# Shaping a nanobody against the NOD2 CARD

A tryptophan flanked by acidic residues marks this site on the CARD domain of rabbit nucleotide-binding oligomerization domain-containing protein 2 (NOD2). It sits at the start of a helix, just after a short loop whose backbone is available for hydrogen bonding. The binder is a 125-residue nanobody.

Target sequence: MCSQEAFQAQRSQLVGLLVSGSLEGFESILDLLLSWEVLSWEDYEGLRLVGQPLSHLARRLLDTVWNKGTWGCQKLIAAVQE

Starting nanobody: QLQLQESGPGLVKPSETLSLTCTVSGGSVISRNSKLGWIRQPPGKGLEWIGHISDSGSARYNPSLENRVTISVDTSKNQFSLKLSSVTAADTAVYYCARDDTYYSSSGQRYKHYRGQGTLVTVSS

Co-folded model of the target and the binder:
């Protein structure tokens, strides 16, 4: 189970995994997190805006999920492993 | 339980306004911490967010569409609507009405999502 402390300890690794994938892969992760009740439509929209580097979007996603609590952290880790 | 159902014409001529209504049953159309919105899926493509309106009345729209789109709520009919003006063939898609409700638990903040079954709108002369 992800704690918020364990999630922060994995931050660099998670950013690396998200950035090393394609934009299509990143968007698929967003779709999963939306369906799993982690993201609001507003969160989802904000992470798909054109003109931002994937590294910035990945960090925003991690911060957004961390602020949601343990459920969100657990689901993000699961989504990255797919 | 709470359900959403789209209604409106399936065929719209180019340059006209696409108008869809979402009827909400099993609960109020809007409540505290709810957002009402529309998404669409053009043939062979992924979902595209159109916009939403919050319980405070603030609307936010996809920048690519914002000059053509209006979302509104009619609480007396328990409905909300989409108007997309000046349509072209590129606006052909399955349109879904959607809602999210924010709730809080000991494991954190979560969002219950509701979506209709979708209605195909074809833009064709």
């Amino acid at each position: 189970m992800c704690s918020q402390e364990a999630f922060q300890a994995q931050r660099s690794q998670l950013v690396g995994l998200l950035v090393s994938g394609s934009l299509e892969g990143f968007e698929s992760i967003l779709d999963l997190l939306l369906s799993w009740e982690v993201l609001s439509w507003e969160d989802y929209e904000g992470l798909r805006l054109v003109g931002q580097p994937l590294s910035h979007l990945a960090r925003r996603l991690l911060d957004t999920v961390w602020n949601k609590g343990t459920w969100g952290c657990q689901k993000l880790i699961a989504a990255v492993q797919e | 339980q709470l359900q959403l159902q789209e209604s409106g014409p399936g065929l719209v001529k180019p340059s006209e306004t696409l108008s869809l209504t979402c009827t909400v049953s099993g609960g109020s159309v809007i409540s505290r911490n709810s957002k009402l919105g529309w998404i669409r899926q053009p043939p062979g493509k992924g979902l595209e967010w159109i916009g939403h309106i919050s319980d405070s009345g603030s609307a936010r729209y996809n920048p690519s569409l914002e000059n053509r789109v209006t979302i509104s709520v009619d609480t007396s009919k328990n409905q909300f609507s989409l108007k997309l003006s000046s349509v072209t063939a590129a606006d052909t898609a399955v349109y879904y009405c959607a809602r999210d409700d924010t709730y809080y638990s000991s494991s954190g903040q979560r969002y219950k999502h509701y979506r209709g079954q979708g209605t195909l709108v074809t833009v064709s002369s």

Numbering is sequential along each chain and follows no antibody scheme. Every gain, loss or lack of change described here is a computed estimate, as is every structure, and none has been measured.

At the start, the target's Trp41 lies against nanobody Ile39 and Asp100, while the target's Glu42 is surrounded by nanobody Lys35, His52 and Arg60. CDR3 follows the target loop from Glu37 to Ser40 and reaches a second stretch, Lys68 to Trp71. Each design mutates the current lead, the best nanobody so far.

## Design 1

With arginine in place of Lys35 in CDR1, and asparagine in place of Tyr103 and tryptophan in place of Tyr111 in CDR3, predicted binding is weaker. In the lead, Lys35 forms a salt bridge with target Glu42, and Tyr103 hydrogen-bonds to target Glu37. Tyr111 pairs backbones with that glutamate, rests on the target's Val38, Leu39, Ser40 and Lys68, and hydrogen-bonds to the lysine. A bulkier ring may fit poorly there, but the mutant cannot be placed reliably, and no single mutation can be blamed.

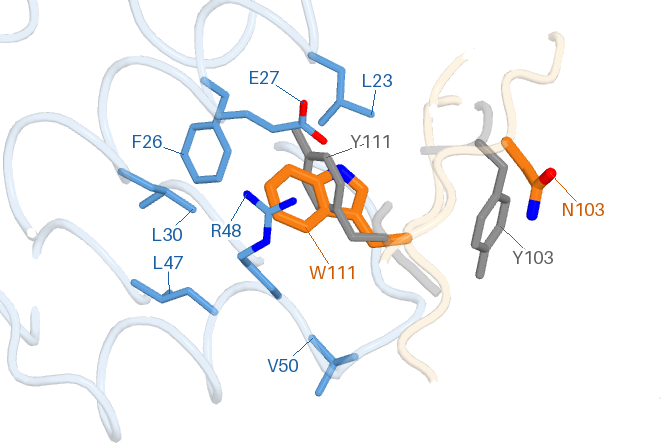
Tryptophan in place of Tyr111 and asparagine in place of Tyr103, with the old binder overlaid on the new pose, old side chains gray, new ones orange, and target residues including Phe26, Glu27 and Arg48 blue. Here and below, any dashes link polar atoms that lie close in one sampled model; the text follows the consensus of the predictions, so the two can differ.

## Design 2

Isoleucine in place of Ala98, serine in place of Tyr103 and arginine in place of Tyr111, all in CDR3, are predicted to destabilize the complex. Ala98 only grazes target Trp41, whereas both tyrosines engage the target loop. Losing their contacts is a plausible cost, though the new geometry is too uncertain to confirm it.

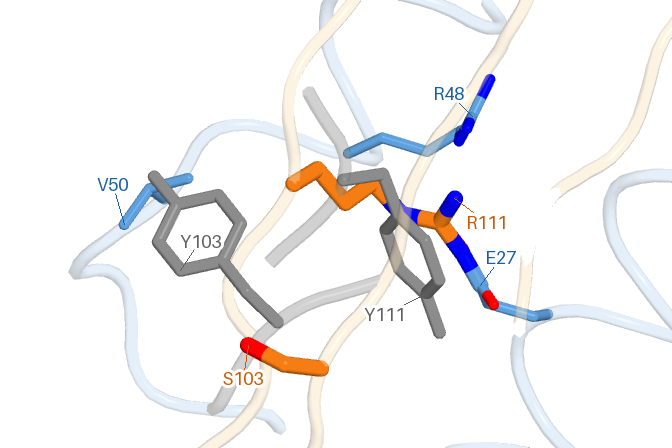
Arginine in place of Tyr111 and serine in place of Tyr103, with target Glu27, Arg48 and Val50 and the old binder overlaid on the new pose.

## Design 3

Combining isoleucine in place of Tyr103, arginine in place of Lys112 and asparagine in place of His113 brings a predicted loss. His113, near the end of CDR3, hydrogen-bonds to the target backbone at Leu34 and Leu39 and sits against Leu34 and Ser40. Asparagine is polar too, but may lack the reach. Without a dependable model, its effect cannot be separated from the others.

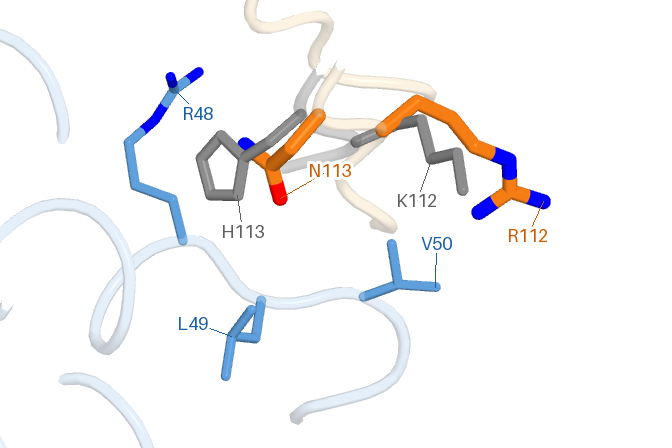
Asparagine in place of His113 and arginine in place of Lys112, with target Arg48, Leu49 and Val50 and the old binder overlaid on the new pose.

## Design 4

With arginine in place of Lys112 alone, predicted binding is unchanged, and the lead keeps its lysine. Lys112 only brushes target Glu37, and arginine preserves the charge, although this pose is also uncertain. That points to the mutations at 103 and 113 as likelier causes of the loss in design 3.

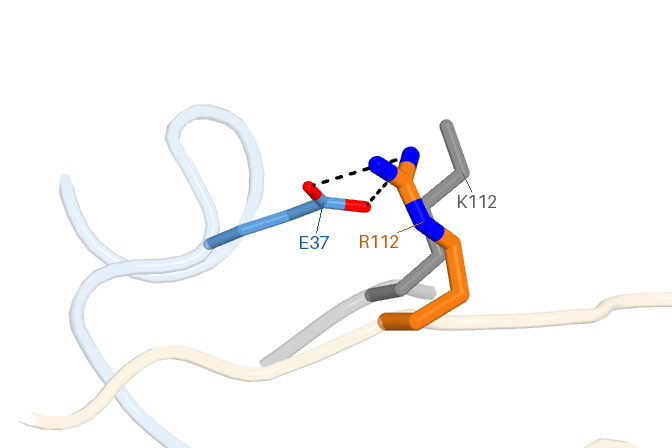
Arginine in place of Lys112, with target Glu37.

## Design 5

Glutamate in place of Gly108, glycine in place of Tyr111 and isoleucine in place of His113 are together computed to be unfavorable. Gly108 lies in CDR3 at the fringe of target Lys68 and Gly69. No trustworthy pose emerges, but chemistry suggests a reason: glycine has no side chain to cover the target loop, and isoleucine cannot make histidine's side-chain hydrogen bonds.

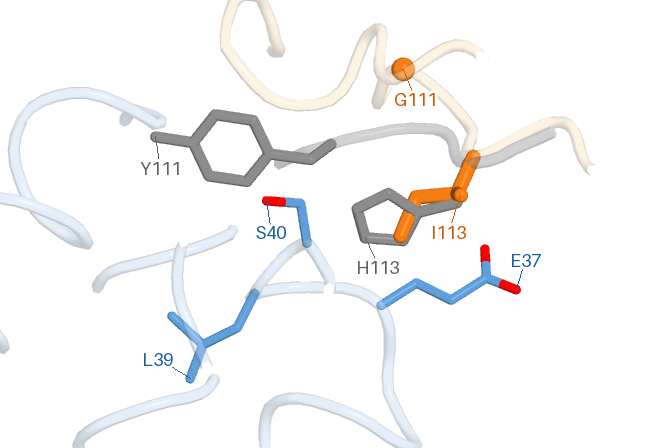
Isoleucine in place of His113 and glycine in place of Tyr111, with target Glu37, Leu39 and Ser40 and the old binder overlaid on the new pose.

## Design 6

Lysine in place of Arg60 in CDR2, with glutamine in place of Asp100 and serine in place of His113 in CDR3, leaves predicted binding about the same. Lys60 gives up the salt bridge to target Glu42 and merely skims Glu45. Ser113 trades histidine's contacts for a backbone hydrogen bond to target Glu37, which loses its salt bridge with nanobody Arg110.

Gln100, however, keeps the hydrogen bond to the backbone of target Trp41 and also leans on Ser40. Nanobody Lys35 and Trp49 meet Trp41 as Ile39 leaves it. These gains may offset the losses, and the lead stands.

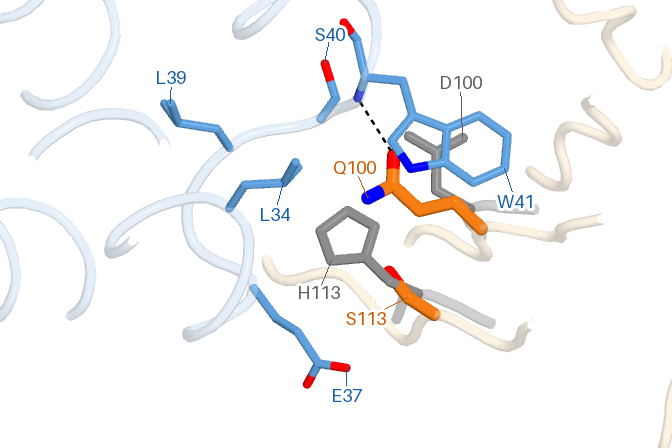
Serine in place of His113 and glutamine in place of Asp100, with target Leu34, Glu37, Leu39, Ser40 and Trp41.

## Design 7

With serine in place of Asp100, asparagine in place of Tyr111 and phenylalanine in place of His113, predicted binding is reduced. All three original residues hydrogen-bond to the target backbone, and where their replacements sit is unresolved. Every design lacking Tyr111 has so far fared worse, though always with other mutations present. The starting nanobody remains the current lead.

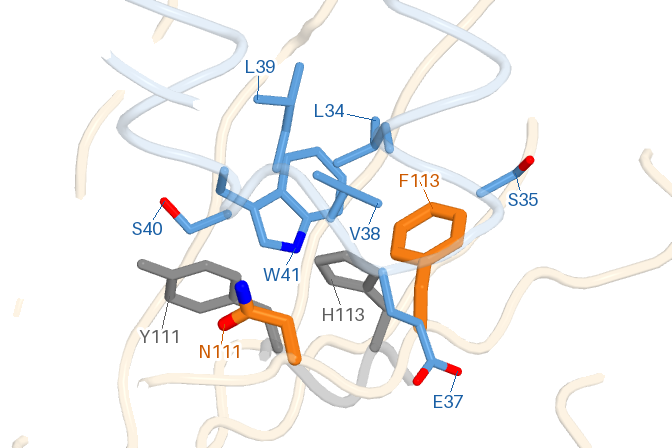
Asparagine in place of Tyr111 and phenylalanine in place of His113, with target Leu34, Ser35 and Glu37 through Trp41.

## Design 8

Glutamine in place of His52, in CDR2, gives a slight predicted gain and becomes the current lead. Histidine simply rests against target Glu42, while glutamine keeps that contact and adds a hydrogen bond, as suits a flexible amide beside a carboxylate. Framework Leu47 also meets target Trp41. The gain may be small because nanobody Lys35 loses its salt bridge to Glu42, and Ser107 loses a backbone hydrogen bond to target Thr70.

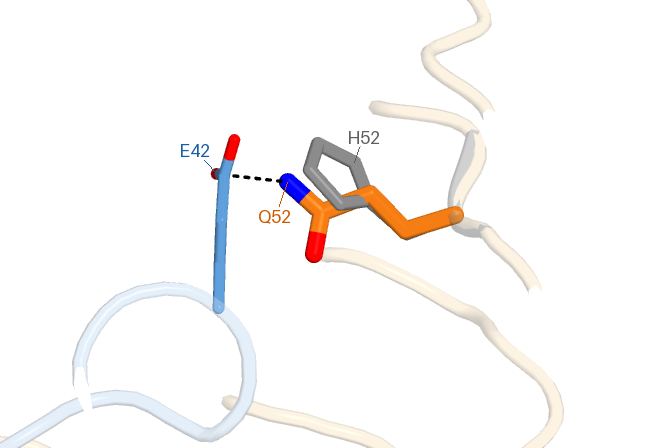
Glutamine in place of His52, with target Glu42 and the old binder overlaid on the new pose.

## Design 9

Glutamate in place of Asp100, glutamate in place of Ser107 and asparagine in place of His113 are predicted to stabilize the complex slightly, and all three are carried forward. Glu100 still touches target Ser40 and hydrogen-bonds to the Trp41 backbone, but no longer packs against that tryptophan. Glu107, in CDR3, keeps serine's backbone pairing with target Thr70 and Trp71. Asn113 exchanges histidine's contacts for a backbone hydrogen bond to target Glu37.

Elsewhere, nanobody Leu47 loses a hydrogen bond to target Arg48, and Glu37 gains packing from nanobody Tyr111 but loses a salt bridge with Lys112. These contacts do not readily explain the gain.

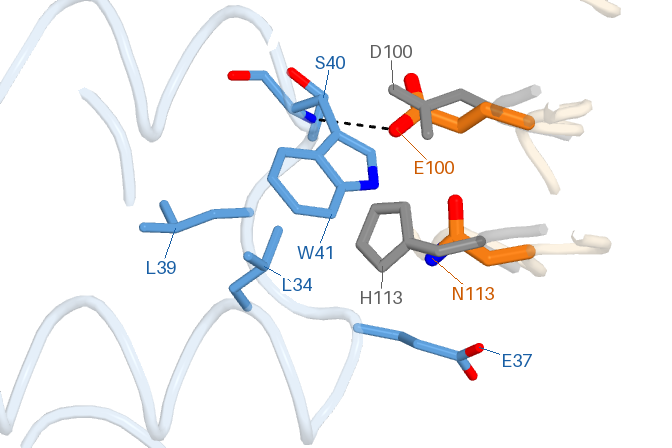
Asparagine in place of His113 and glutamate in place of Asp100, with target Leu34, Glu37, Leu39, Ser40 and Trp41.

## Design 10

Leucine in place of Arg110, asparagine in place of Lys112 and lysine in place of Asn113 make predicted binding far weaker. In the current lead, Arg110 lies against target Trp71, while the other two border target Glu37. Rearranging the positive charges along this part of CDR3 may upset its fit, but the mutant has no convincing pose to inspect.

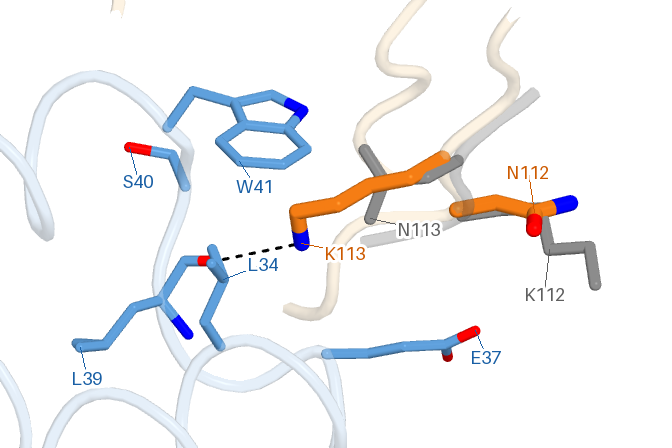
Lysine in place of Asn113 and asparagine in place of Lys112, with target Leu34, Glu37, Leu39, Ser40 and Trp41.

## Design 11

With histidine in place of Asn113, predicted binding is greatly improved, and this becomes the current lead. The restored ring lies against target Leu34 and Trp41 and hydrogen-bonds to the Leu39 backbone, replacing asparagine's backbone bond to Glu37. Nanobody Arg110 now packs against Glu37 and forms a salt bridge with it.

This single mutation isolates histidine's value, which probably comes from combining a flat ring with polar nitrogens. It also suggests that design 9 gained through one or both glutamates, despite its asparagine.

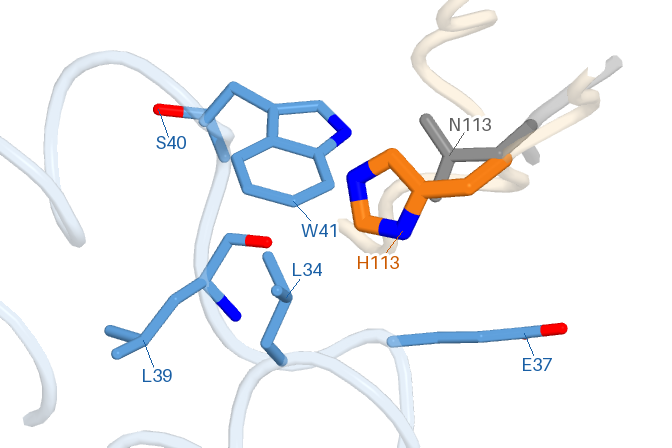
Histidine in place of Asn113, with target Leu34, Glu37, Leu39, Ser40 and Trp41.

## Design 12

Histidine in place of Gln52 is computed to be neutral, so glutamine stays. In this lead Gln52 makes only glancing contact with target Trp41 and Glu42, and histidine settles against Glu42. The hydrogen bond seen in design 8 is already absent, which may be why glutamine's small advantage disappears.

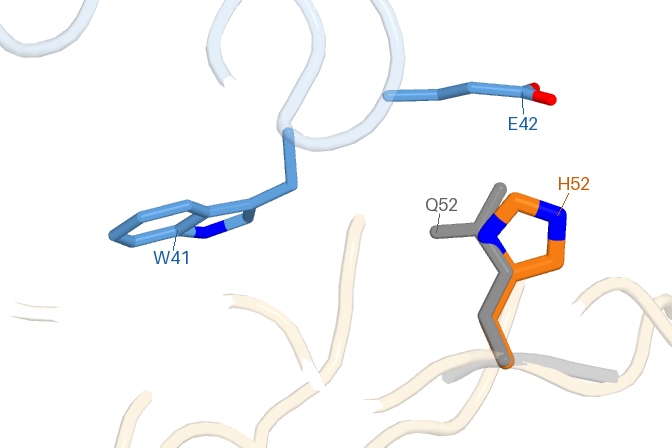
Histidine in place of Gln52, with target Trp41 and Glu42.

## Design 13

Histidine in place of Gln52, lysine in place of Arg60 and asparagine in place of His113 produce a large predicted loss. His52 and Lys60 both contact target Glu42, and the lysine preserves the salt bridge. Asn113 again abandons target Leu34, Leu39 and Trp41 for a backbone bond to Glu37, which nanobody Arg110 releases. Given designs 11 and 12, position 113 is the likeliest cause.

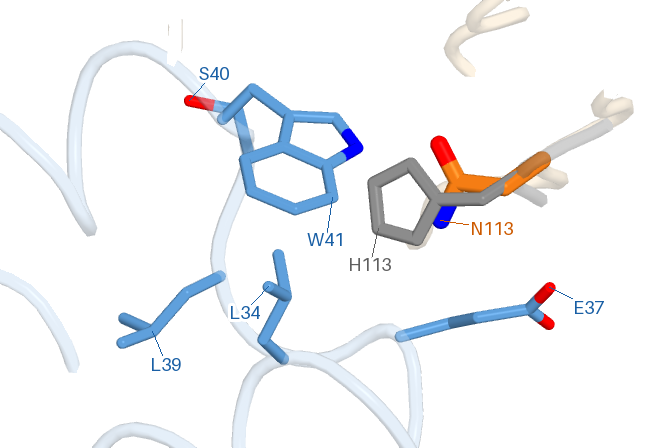
Asparagine in place of His113, with target Leu34, Glu37, Leu39, Ser40 and Trp41.

## Design 14

Phenylalanine in place of His113 is predicted to destabilize the complex severely. Its ring still lies against target Leu34 and Trp41 and also touches Glu37, but it cannot hydrogen-bond to the Leu39 backbone. Nanobody Arg110 again loses its salt bridge and packing with Glu37. Aromatic packing alone appears insufficient here.

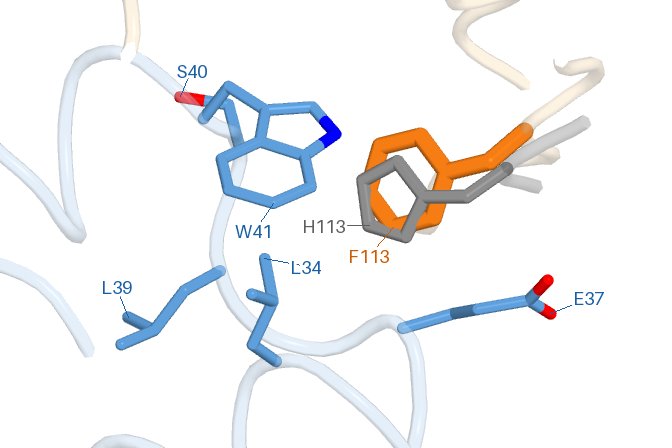
Phenylalanine in place of His113, with target Leu34, Glu37, Leu39, Ser40 and Trp41.

## Design 15

Arginine in place of Lys112, now on the current lead, leaves predicted binding unchanged and is not kept. Arginine turns a marginal contact with target Glu37 into a salt bridge, while packing on target Trp41 shifts from nanobody His113 to Glu100. An extra ion pair need not help, perhaps because Glu37 already has nanobody Arg110 as a partner.

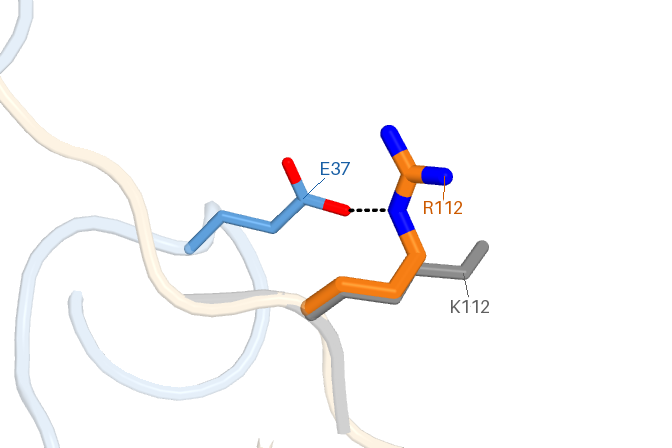
Arginine in place of Lys112, with target Glu37.

## Design 16

With threonine in place of Ser31, threonine in place of Ala59 and lysine in place of Arg60, predicted binding holds level, and the lead stays. Positions 31 in CDR1 and 59 in CDR2 have no persistent target contact before or after. Lys60 reproduces arginine's packing and salt bridge with target Glu42, so either cation seems to serve. A new contact between nanobody Pro63 and target Leu49 brings no evident benefit.

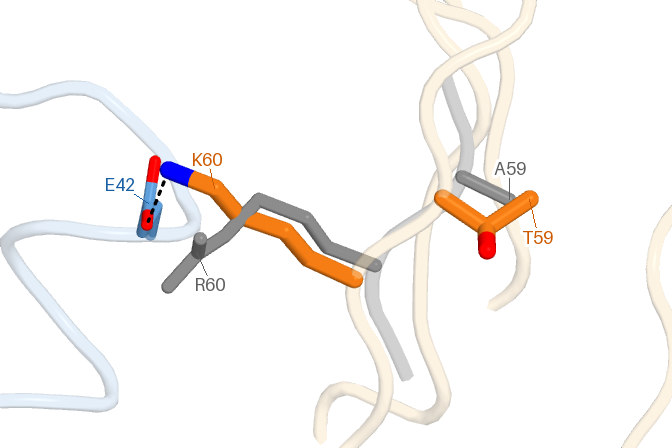
Lysine in place of Arg60 and threonine in place of Ala59, with target Glu42.

## The resulting nanobody

The best overall is design 11: QLQLQESGPGLVKPSETLSLTCTVSGGSVISRNSKLGWIRQPPGKGLEWIGQISDSGSARYNPSLENRVTISVDTSKNQFSLKLSSVTAADTAVYYCAREDTYYSSEGQRYKHYRGQGTLVTVSS

It carries glutamine in place of His52, glutamate in place of Asp100 and glutamate in place of Ser107. Its predicted binding is far stronger than that of the starting nanobody, and its interface is modelled with moderate confidence.

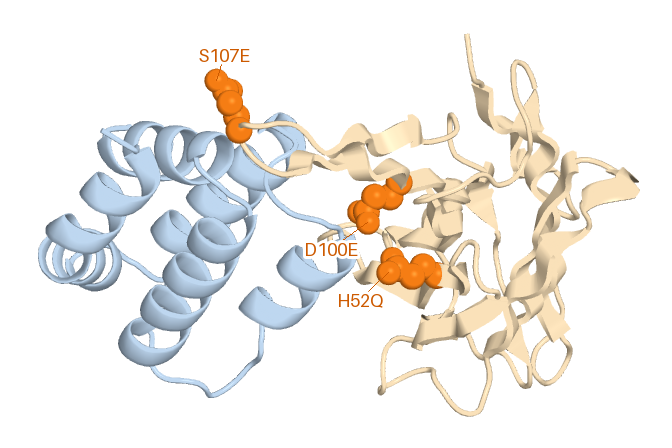
The whole final complex, with the target pale blue, the nanobody pale orange and the side chains that differ from the start as orange spheres.

## What this target wants from a binder

The predictions favor a CDR3 that hydrogen-bonds to the target's backbone while covering the adjacent side chains. The clearest preference is for histidine at 113, which packs against target Leu34 and Trp41 and bonds to Leu39. Nanobody Tyr111 across the loop and Arg110 between target Glu37 and Trp71 also look worth keeping, although neither is tested alone. Glutamates at 100 and 107 are favored as a pair, with their separate contributions unknown.

Around the target's Trp41, the models place hydrophobic framework residues, Ile39 and Trp49. Target Glu42 accepts arginine or lysine at nanobody position 60, with glutamine or histidine at 52.

The predictions argue against phenylalanine or asparagine at 113, and against combinations that remove Tyr111 or rearrange the nearby charges. Serine at 113 is tolerated only in a design with other, possibly compensating, mutations, and an added salt bridge from position 112 offers no predicted gain.